# Antibody Fv substitutions at the interface with a bacterial SET domain-containing protein

The target is a bacterial SET domain-containing protein.

Target sequence: MLEVKQSTEKGRGVFTLKSFKKGEIIEKAPVIIIPKSELRAIMTTVLVDYFFQWGREGAIALGYGSLYNHSYKPNAVFILNREDNCILFRALRDIAPGEEVTINYKGKPDRKLPVPFKVVE

Starting Fv, with heavy and light chains each numbered sequentially: VH: EVQLVQSGAEVKKPGSSVKVSCKASGGTDIFHVDSWVRQAPGQGLEWMGGIYPLFDIINYAQKFQGRVTITADESTSTAYMELSSLRSEDTAVYYCAREPLRYNPSGPSWGQGTLVTVSS VL: NFMLTQPHSVSESPGKTVTISCTRSSGSIGDNYVYWYQQRPGSAPTTVIYRNSNRPSGVPDRFSGSIDSSSNSASLTISGLKTEDEADYYCQSYSTYPPELVFGGGTKLTVL

In silico complex, binder last:
């Protein structure tokens, strides 16, 4: 269970209402793919704040997927699944209720973590 | 708050090129767009192009397409704008501006400007 | 592409309120974010309003931005005018197709 609320200095953030154990899947977020021909236009819209790089394309993650804040010391990782057109968010360590879930957007999707399905790079 | 420091003034001959740099300090956010805007003497502001370095997305104003190249070096937090085939009407002050995104939007910060004079 | 039209100049007395308009020639003003920049003579621009109505840290709350769909315009309102507000003011928005930034022509504010 996740909720969106005001982060201290980062605008909105995604916070957990339950605990997650290290390695647990926090969310499987479906994506909307933005073709390369439309990416340059995204810079002129509100979506500039929310897309993921998806190969040579962009993606907007549904659910909470495009709302997670960045951290260089994240408690979660994102995993691209191009076969199912989704992004998985997995706990990197135990996460307590009330903590903000954060990812490192500069990091490559983790290909070495065990997952129940095929990892896309 | 991010501070933008641009390279110094340049005097160029027609037909040559100029490359202006814009180094950012005081900010650590990886989510930003850098724009290049020029202002000819006594004139208004004119956008030349911009870059979202994290995603390598670059847009150029149609007027400058083919003459302008915008790049970024994330390791030095520096953006570059190169304008080729210079003409006298390219005499202007060239500004960089950086808008932080996603984490703490605060509107663009502007560099101090770089005067480029094109004369024979 | 569209144009953003601003009055060439406006003037008002200290302590009073001024509104500078920014009218979009085609498409809707509400389609894209609007920004406002202040530029004093000999200086670089500084941002006074971003994303329609937000003020950067350090910009006084007497500066405000608004959108009016009926007139297809954005406005910068400066209340309690001070002599240091005398400057050129530019609005800026985006075109989506082609993806470009579009600036208004600028407004010279004189505080008399």
């Amino acid at each position: 269970m996740l909720e969106v609320k005001q982060s201290t200095e980062k605008g909105r953030g995604v916070f957990t209402l339950k605990s997650f154990k290290k390695g647990e899947i926090i969310e499987k977020a479906p994506v909307i793919i933005i073709p390369k021909s439309e990416l340059r236009a995204i810079m002129t819209t509100v979506l500039v704040d929310y897309f993921f790089q998806w190969g040579r394309e962009g993606a907007i993650a549904l659910g909470y997927g495009s709302l997670y804040n960045h951290s260089y010391k994240p408690n979660a990782v994102f995993i691209l699944n191009r076969e199912d057109n989704c992004i998985l968010f997995r706990a990197l360590r135990d996460i307590a209720p009330g903590e903000e879930v954060t990812i490192n957007y500069k990091g490559k999707p983790d290909r070495k973590l065990p997952v129940p399905f095929k990892v896309v790079e | 708050e991010v501070q933008l420091v641009q390279s110094g003034a340049e005097v160029k001959k027609p037909g040559s090129s100029v490359k202006v740099s814009c180094k950012a300090s005081g900010g650590t956010d990886i989510f930003h767009v850098d724009s290049w805007v020029r202002q000819a003497p006594g004139q208004g502001l004119e956008w030349m192009g911009g870059i979202y370095p994290l995603f390598d997305i670059i847009n150029y104003a149609q007027k400058f397409q083919g003459r302008v190249t915008i790049t970024a070096d994330e390791s030095t937090s520096t953006a570059y704008m190169e304008l080729s085939s210079l003409r006298s009407e390219d005499t202007a002050v060239y500004y960089c501006a950086r808008e932080p995104l996603r984490y703490n939007p605060s509107g663009p910060s502007w560099g101090q400007g770089t005067l480029v004079t094109v004369s024979s | 592409n569209f144009m953003l039209t601003q009055p060439h100049s406006v003037s008002e007395s200290p302590g009073k309120t001024v509104t500078i308009s920014c009218t979009r020639s085609s498409g809707s003003i509400g389609d894209n974010y609007v920004y406002w920049y202040q530029q004093r003579p000999g200086s670089a621009p500084t941002t006074v309003i971003y994303r329609n109505s937000n003020r950067p840290s350090g910009v006084p709350d007497r500066f405000s931005g608004s959108i009016d769909s009926s007139s297809n315009s954005a406005s910068l309102t400066i209340s309690g005018l001070k002599t240091e507000d005398e400057a050129d003011y530019y609005c800026q928005s985006y075109s989506t197709y082609p993806p470009e930034l579009v600036f208004g022509g600028g407004t010279k504010l004189t505080v008399l």

All structures and effects on binding described here are a prediction model's presumably reasonable guesses, and none has been measured.

## CDR-H2 and neighbouring loops

Round 1 substitutes heavy Tyr52 to Ala, heavy Ile58 to Arg, light Tyr94 to Thr and light Glu100 to Thr, and is predicted to be very harmful. In the starting design, heavy Tyr52 of CDR-H2 rests against target Met43, Val48 and Phe51, and light Tyr94 meets target Thr44. The variant cannot be placed reliably, so the loss of these two aromatic contacts is only a plausible cause. The starting design remains the incumbent, the best design so far.

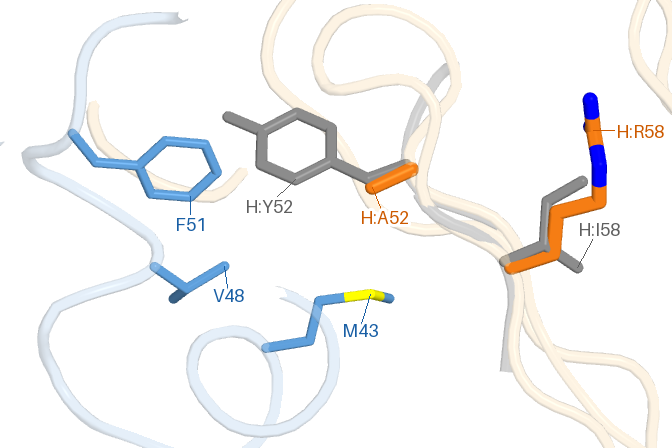
Heavy Tyr52 to Ala and Ile58 to Arg are overlaid on the earlier pose near target Met43, Val48 and Phe51, with old side chains gray, new ones orange and target residues blue. Throughout, dashed lines are the polar contacts of just the one model drawn; the text follows the consensus of the predictions, so the two can differ.

Round 2 combines heavy Thr28 to Met, Val33 to Ala, Ile51 to Val and Leu54 to Ile, with a strongly harmful predicted effect. Only heavy Val33 makes a substantial contact beforehand, against Met43 in a target helix. Alanine may leave that methionine less well covered, but no dependable complex emerges to show it.

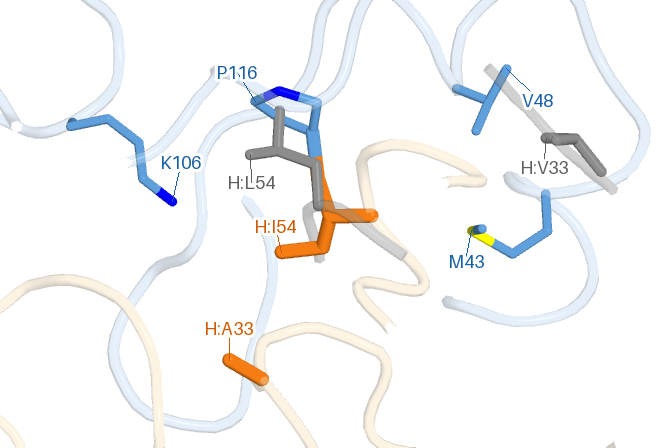
Heavy Leu54 to Ile and Val33 to Ala are shown with target Met43, Val48, Lys106 and Pro116.

In round 3, heavy Ile58 to Gln, Asn59 to Tyr and Leu101 to Ala accompany light Pro99 to Glu. The set is predicted to be markedly harmful. In the incumbent, heavy Asn59 hydrogen-bonds to the backbone of target Arg40, light Pro99 lies against the same residue, and heavy Leu101 touches target Val48. All three contacts are put at risk together, and the variant's placement is too uncertain to say which matters.

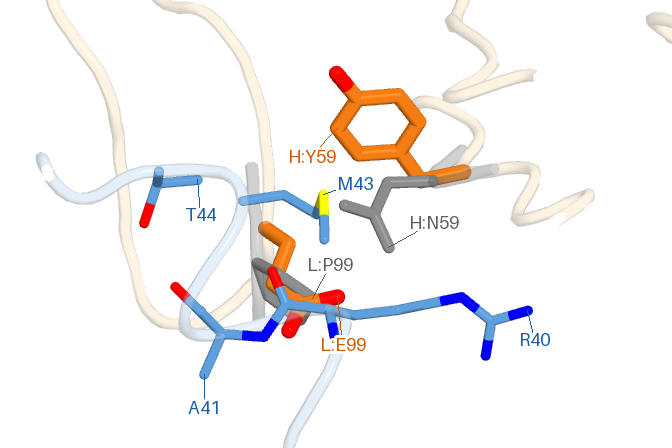
Light Pro99 to Glu and heavy Asn59 to Tyr are shown with target Arg40, Ala41, Met43 and Thr44.

## Heavy position 55 and CDR-H3

Round 4 pairs heavy Phe55 to Arg with heavy Asn104 to Asp and is predicted to be harmful. Heavy Phe55 lies across target Phe51, Phe52 and Gln53, whereas heavy Asn104 has no consistent partner. Ring packing may be lost without adequate compensation, although the new contacts cannot be modelled with confidence.

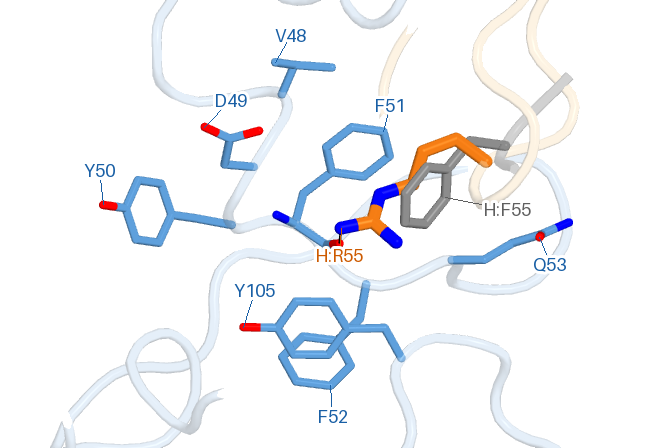
Heavy Phe55 to Arg is shown with target Val48 through Gln53 and Tyr105.

Round 5 introduces heavy Leu54 to Phe, Phe55 to Arg and Tyr103 to Phe, plus light Ser95 to Val. The predicted effect is harmful. Heavy Phe54 settles against target Lys106, and heavy Arg55 hydrogen-bonds to the backbone of target Phe51 but gives up Phe52 and Gln53. At heavy position 103, the ring keeps target His70 and exchanges Lys10 for Asn69 and Tyr105. Light Val95, like the serine, only grazes target Thr44, while light Asn32 and Thr96 lose their hydrogen bonds to it. The losses apparently outweigh the new contacts.

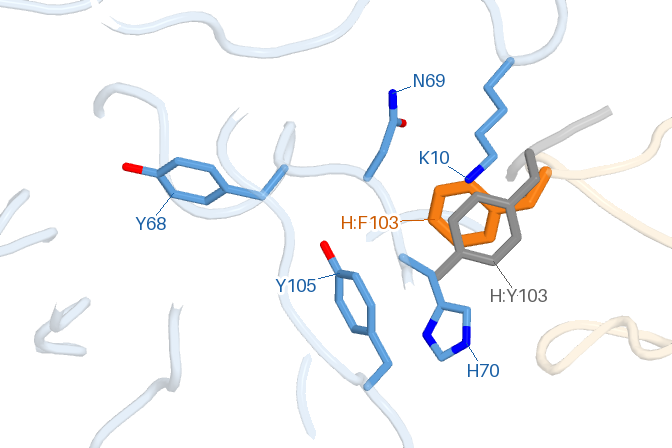
Heavy Tyr103 to Phe is shown with target Lys10, Tyr68, Asn69, His70 and Tyr105.

Round 6 makes only heavy Phe55 to Arg and Tyr103 to Phe, a pair also predicted to be harmful. Heavy Arg55 again trades broad packing for a backbone bond to target Phe51, while heavy Phe103 keeps target Lys10 and His70 and adds Asn69. Neighbouring heavy Arg102 loses its contact with target Tyr105 and the hydrogen bond from its own backbone to target Asp49, so part of the cost may be indirect.

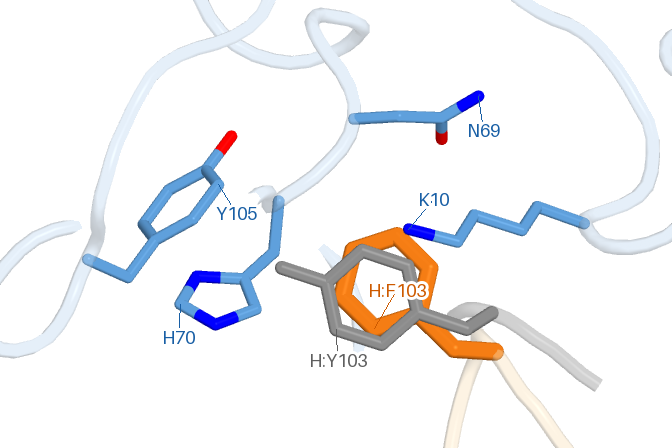
Heavy Tyr103 to Phe is shown with target Lys10, Asn69, His70 and Tyr105.

## Light-chain loops and heavy-chain contacts

Round 7 changes heavy Asn59 to Glu along with light Asn32 to Thr, Tyr33 to Val and Pro99 to Tyr, and is predicted to be harmful. Heavy Asn59 and light Pro99 originally engage target Arg40. In CDR-L1, Asn32 bonds to the backbone of target Thr44 and Tyr33 covers target Val46. Glutamate could in principle pair with target Arg40, but there is no trustworthy arrangement in which to check this or locate the damage.

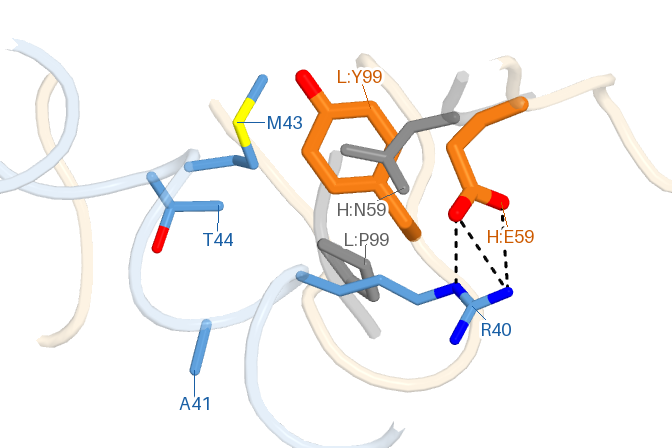
Light Pro99 to Tyr and heavy Asn59 to Glu are shown with target Arg40, Ala41, Met43 and Thr44.

Round 8 brings heavy Tyr52 to Val, Phe55 to Met and Tyr103 to Gln together with light Pro99 to Asn. The combination is predicted to be severely harmful. It removes the rings facing target Met43, Val48 and Phe51, as well as the one facing target Lys10 and His70. The complex is left poorly defined, perhaps because so much packing surface goes at once.

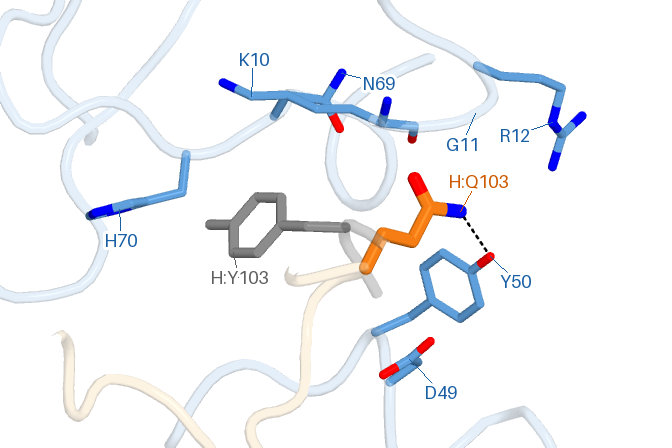
Heavy Tyr103 to Gln is shown among target residues including Lys10, Gly11, Arg12 and His70.

## Heavy positions 54 and 101

Round 9 combines heavy Leu54 to Phe, Phe55 to Arg and Leu101 to Arg with light Tyr97 to Leu. It is predicted to be helpful, and all four substitutions pass into the new incumbent.

The Fv shifts on the target. Where heavy Leu101 touched target Val48, Arg101 forms a salt bridge with target Asp49 and bonds to the backbone of Thr45. Heavy Arg55 bonds to the backbone of target Val48, Asp49 and Phe51, a role suited to arginine's several hydrogen-bond donors. Heavy Phe54 contacts target His70, Tyr105 and Lys106, where leucine hardly reached the surface. Heavy Tyr52 leaves target Met43 and Phe51 and bonds to Asp49, heavy Asp56 pairs with target Lys106, and light position 97 releases target Ala41. Round 5 also had heavy Phe54 and Arg55, so their value seems to depend on context, possibly on the charge pair made by Arg101.

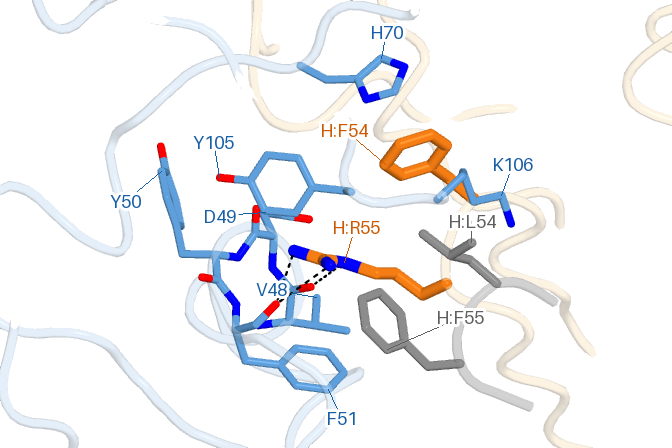
Heavy Phe55 to Arg and Leu54 to Phe are shown with target Val48 through Phe51, His70, Tyr105 and Lys106.

Round 10 substitutes heavy Ile30 to Leu and Arg101 to Gln, which is predicted to be harmful relative to the new incumbent. Heavy Leu30 keeps the contact with target His70 and adds Lys106, but neutral Gln101 only brushes target Asp49, and the Fv moves. The missing salt bridge is a likely, though not isolated, cause.

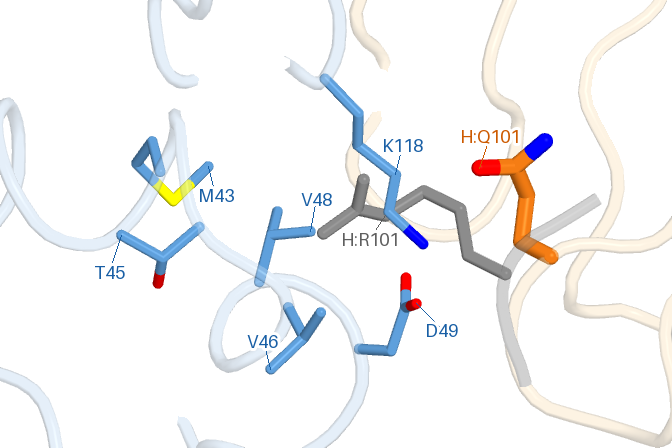
Heavy Arg101 to Gln is shown among target residues including Thr45, Val48 and Asp49.

In round 11, heavy Arg101 to Gly and the reversion of light Leu97 to Tyr are predicted to be harmful. Light Tyr97 regains target Ala41, but glycine has no side chain to pair with target Asp49, and heavy Asp56 loses its salt bridge to target Lys106. New hydrogen bonds from heavy Tyr52 and Arg102 apparently do not compensate, which again suggests that a positive charge at heavy 101 matters.

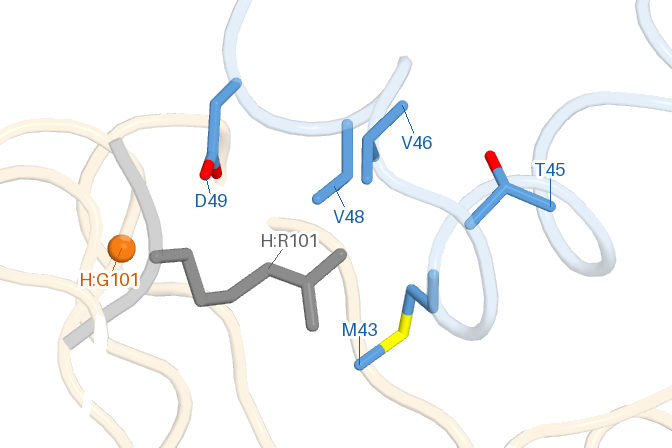
Heavy Arg101 to Gly is shown with target Met43, Thr45, Val46, Val48 and Asp49.

Round 12 changes heavy Phe54 to Asn and Arg101 to Asn, with a very harmful predicted result. The ring against target His70, Tyr105 and Lys106 disappears along with the charge facing target Asp49. No credible binding geometry is found, so the two losses cannot be weighed separately.

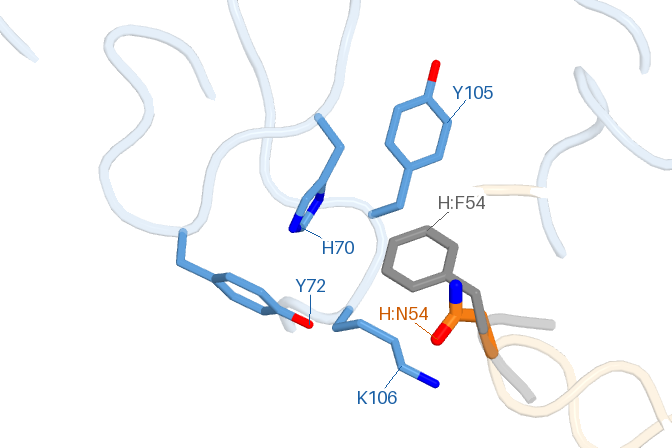
Heavy Phe54 to Asn is overlaid on the earlier pose beside target His70, Tyr72, Tyr105 and Lys106.

## CDR-H2 and heavy position 103

Round 13 makes heavy Ile51 to Trp, Phe54 to Asn, Arg55 to Met and Asn59 to Met, and is predicted to be harmful. Heavy Met55 lies along target Phe51 to Gln53, and Met59 gains target Arg40 and Met43, while heavy position 51 stays out of contact. However, a methionine side chain cannot supply arginine's hydrogen bonds, and heavy Asn54 only skims the target. The links from heavy Tyr52 to target Asp49 and heavy Asp56 to target Lys106 also vanish. Added nonpolar packing seems a poor exchange for this polar network.

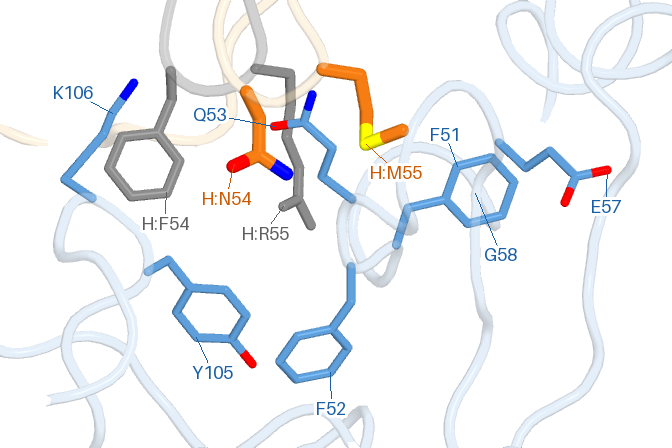
Heavy Arg55 to Met and Phe54 to Asn are shown among target residues including Phe51, Phe52, Gln53, Tyr105 and Lys106.

Round 14 pairs heavy Phe54 to Asp with heavy Tyr103 to Asp. The pair is predicted to be helpful, and both are kept. Heavy Asp54 replaces ring packing with a salt bridge to target Lys106, which heavy Asp56 relinquishes. Heavy position 103, previously against target Lys10 and backbone-bonded to Gly11, now lies against Gly11 and forms a salt bridge with Arg12. As the Fv repositions, heavy Ile30 gains target Tyr105 and Lys106, while heavy Arg101 loses target Thr45 and light Tyr94 loses target Thr44. Charge complementarity plausibly explains the gain, although neither aspartate is tested alone.

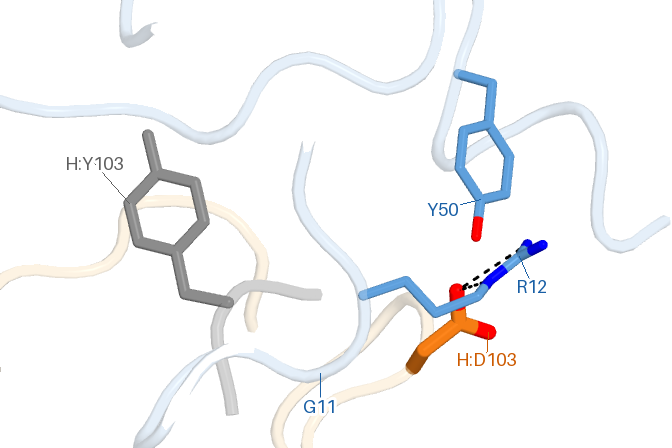
Heavy Tyr103 to Asp is shown with target Gly11, Arg12 and Tyr50, with the old binder overlaid on the new pose.

## The interface as a whole

The best design overall comes from round 14: VH: EVQLVQSGAEVKKPGSSVKVSCKASGGTDIFHVDSWVRQAPGQGLEWMGGIYPDRDIINYAQKFQGRVTITADESTSTAYMELSSLRSEDTAVYYCAREPRRDNPSGPSWGQGTLVTVSS VL: NFMLTQPHSVSESPGKTVTISCTRSSGSIGDNYVYWYQQRPGSAPTTVIYRNSNRPSGVPDRFSGSIDSSSNSASLTISGLKTEDEADYYCQSYSTLPPELVFGGGTKLTVL

It carries heavy Leu54 to Asp, Phe55 to Arg, Leu101 to Arg and Tyr103 to Asp, plus light Tyr97 to Leu. Together these are predicted to be very helpful relative to the start, and the interface is modelled with moderate confidence.

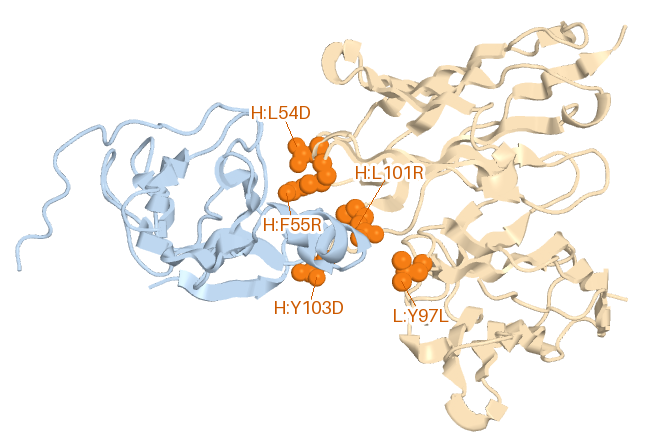
The whole final complex is shown with the target pale blue, the binder pale orange and side chains that differ from the start as orange spheres.

The predictions favor an interface carried by the heavy chain and centred on target Asp49. That residue takes a salt bridge from heavy Arg101 and a hydrogen bond from heavy Tyr52, while heavy Arg55 and Arg102 donate hydrogen bonds to the nearby target backbone. Acidic side chains suit the basic flanks, with heavy Asp54 and framework Glu74 facing target Lys106, and heavy Asp103 facing target Arg12. Nonpolar packing comes from heavy Ile30 and Phe31 around target Tyr105 and from heavy Ile57 on target Met43.

The predictions disfavor combinations that neutralize heavy Arg101, shrink heavy Tyr52, place a short neutral asparagine at heavy 54, or introduce heavy Arg55 without Arg101. Because every round changes several residues, these preferences apply most safely to the combinations in which they arise.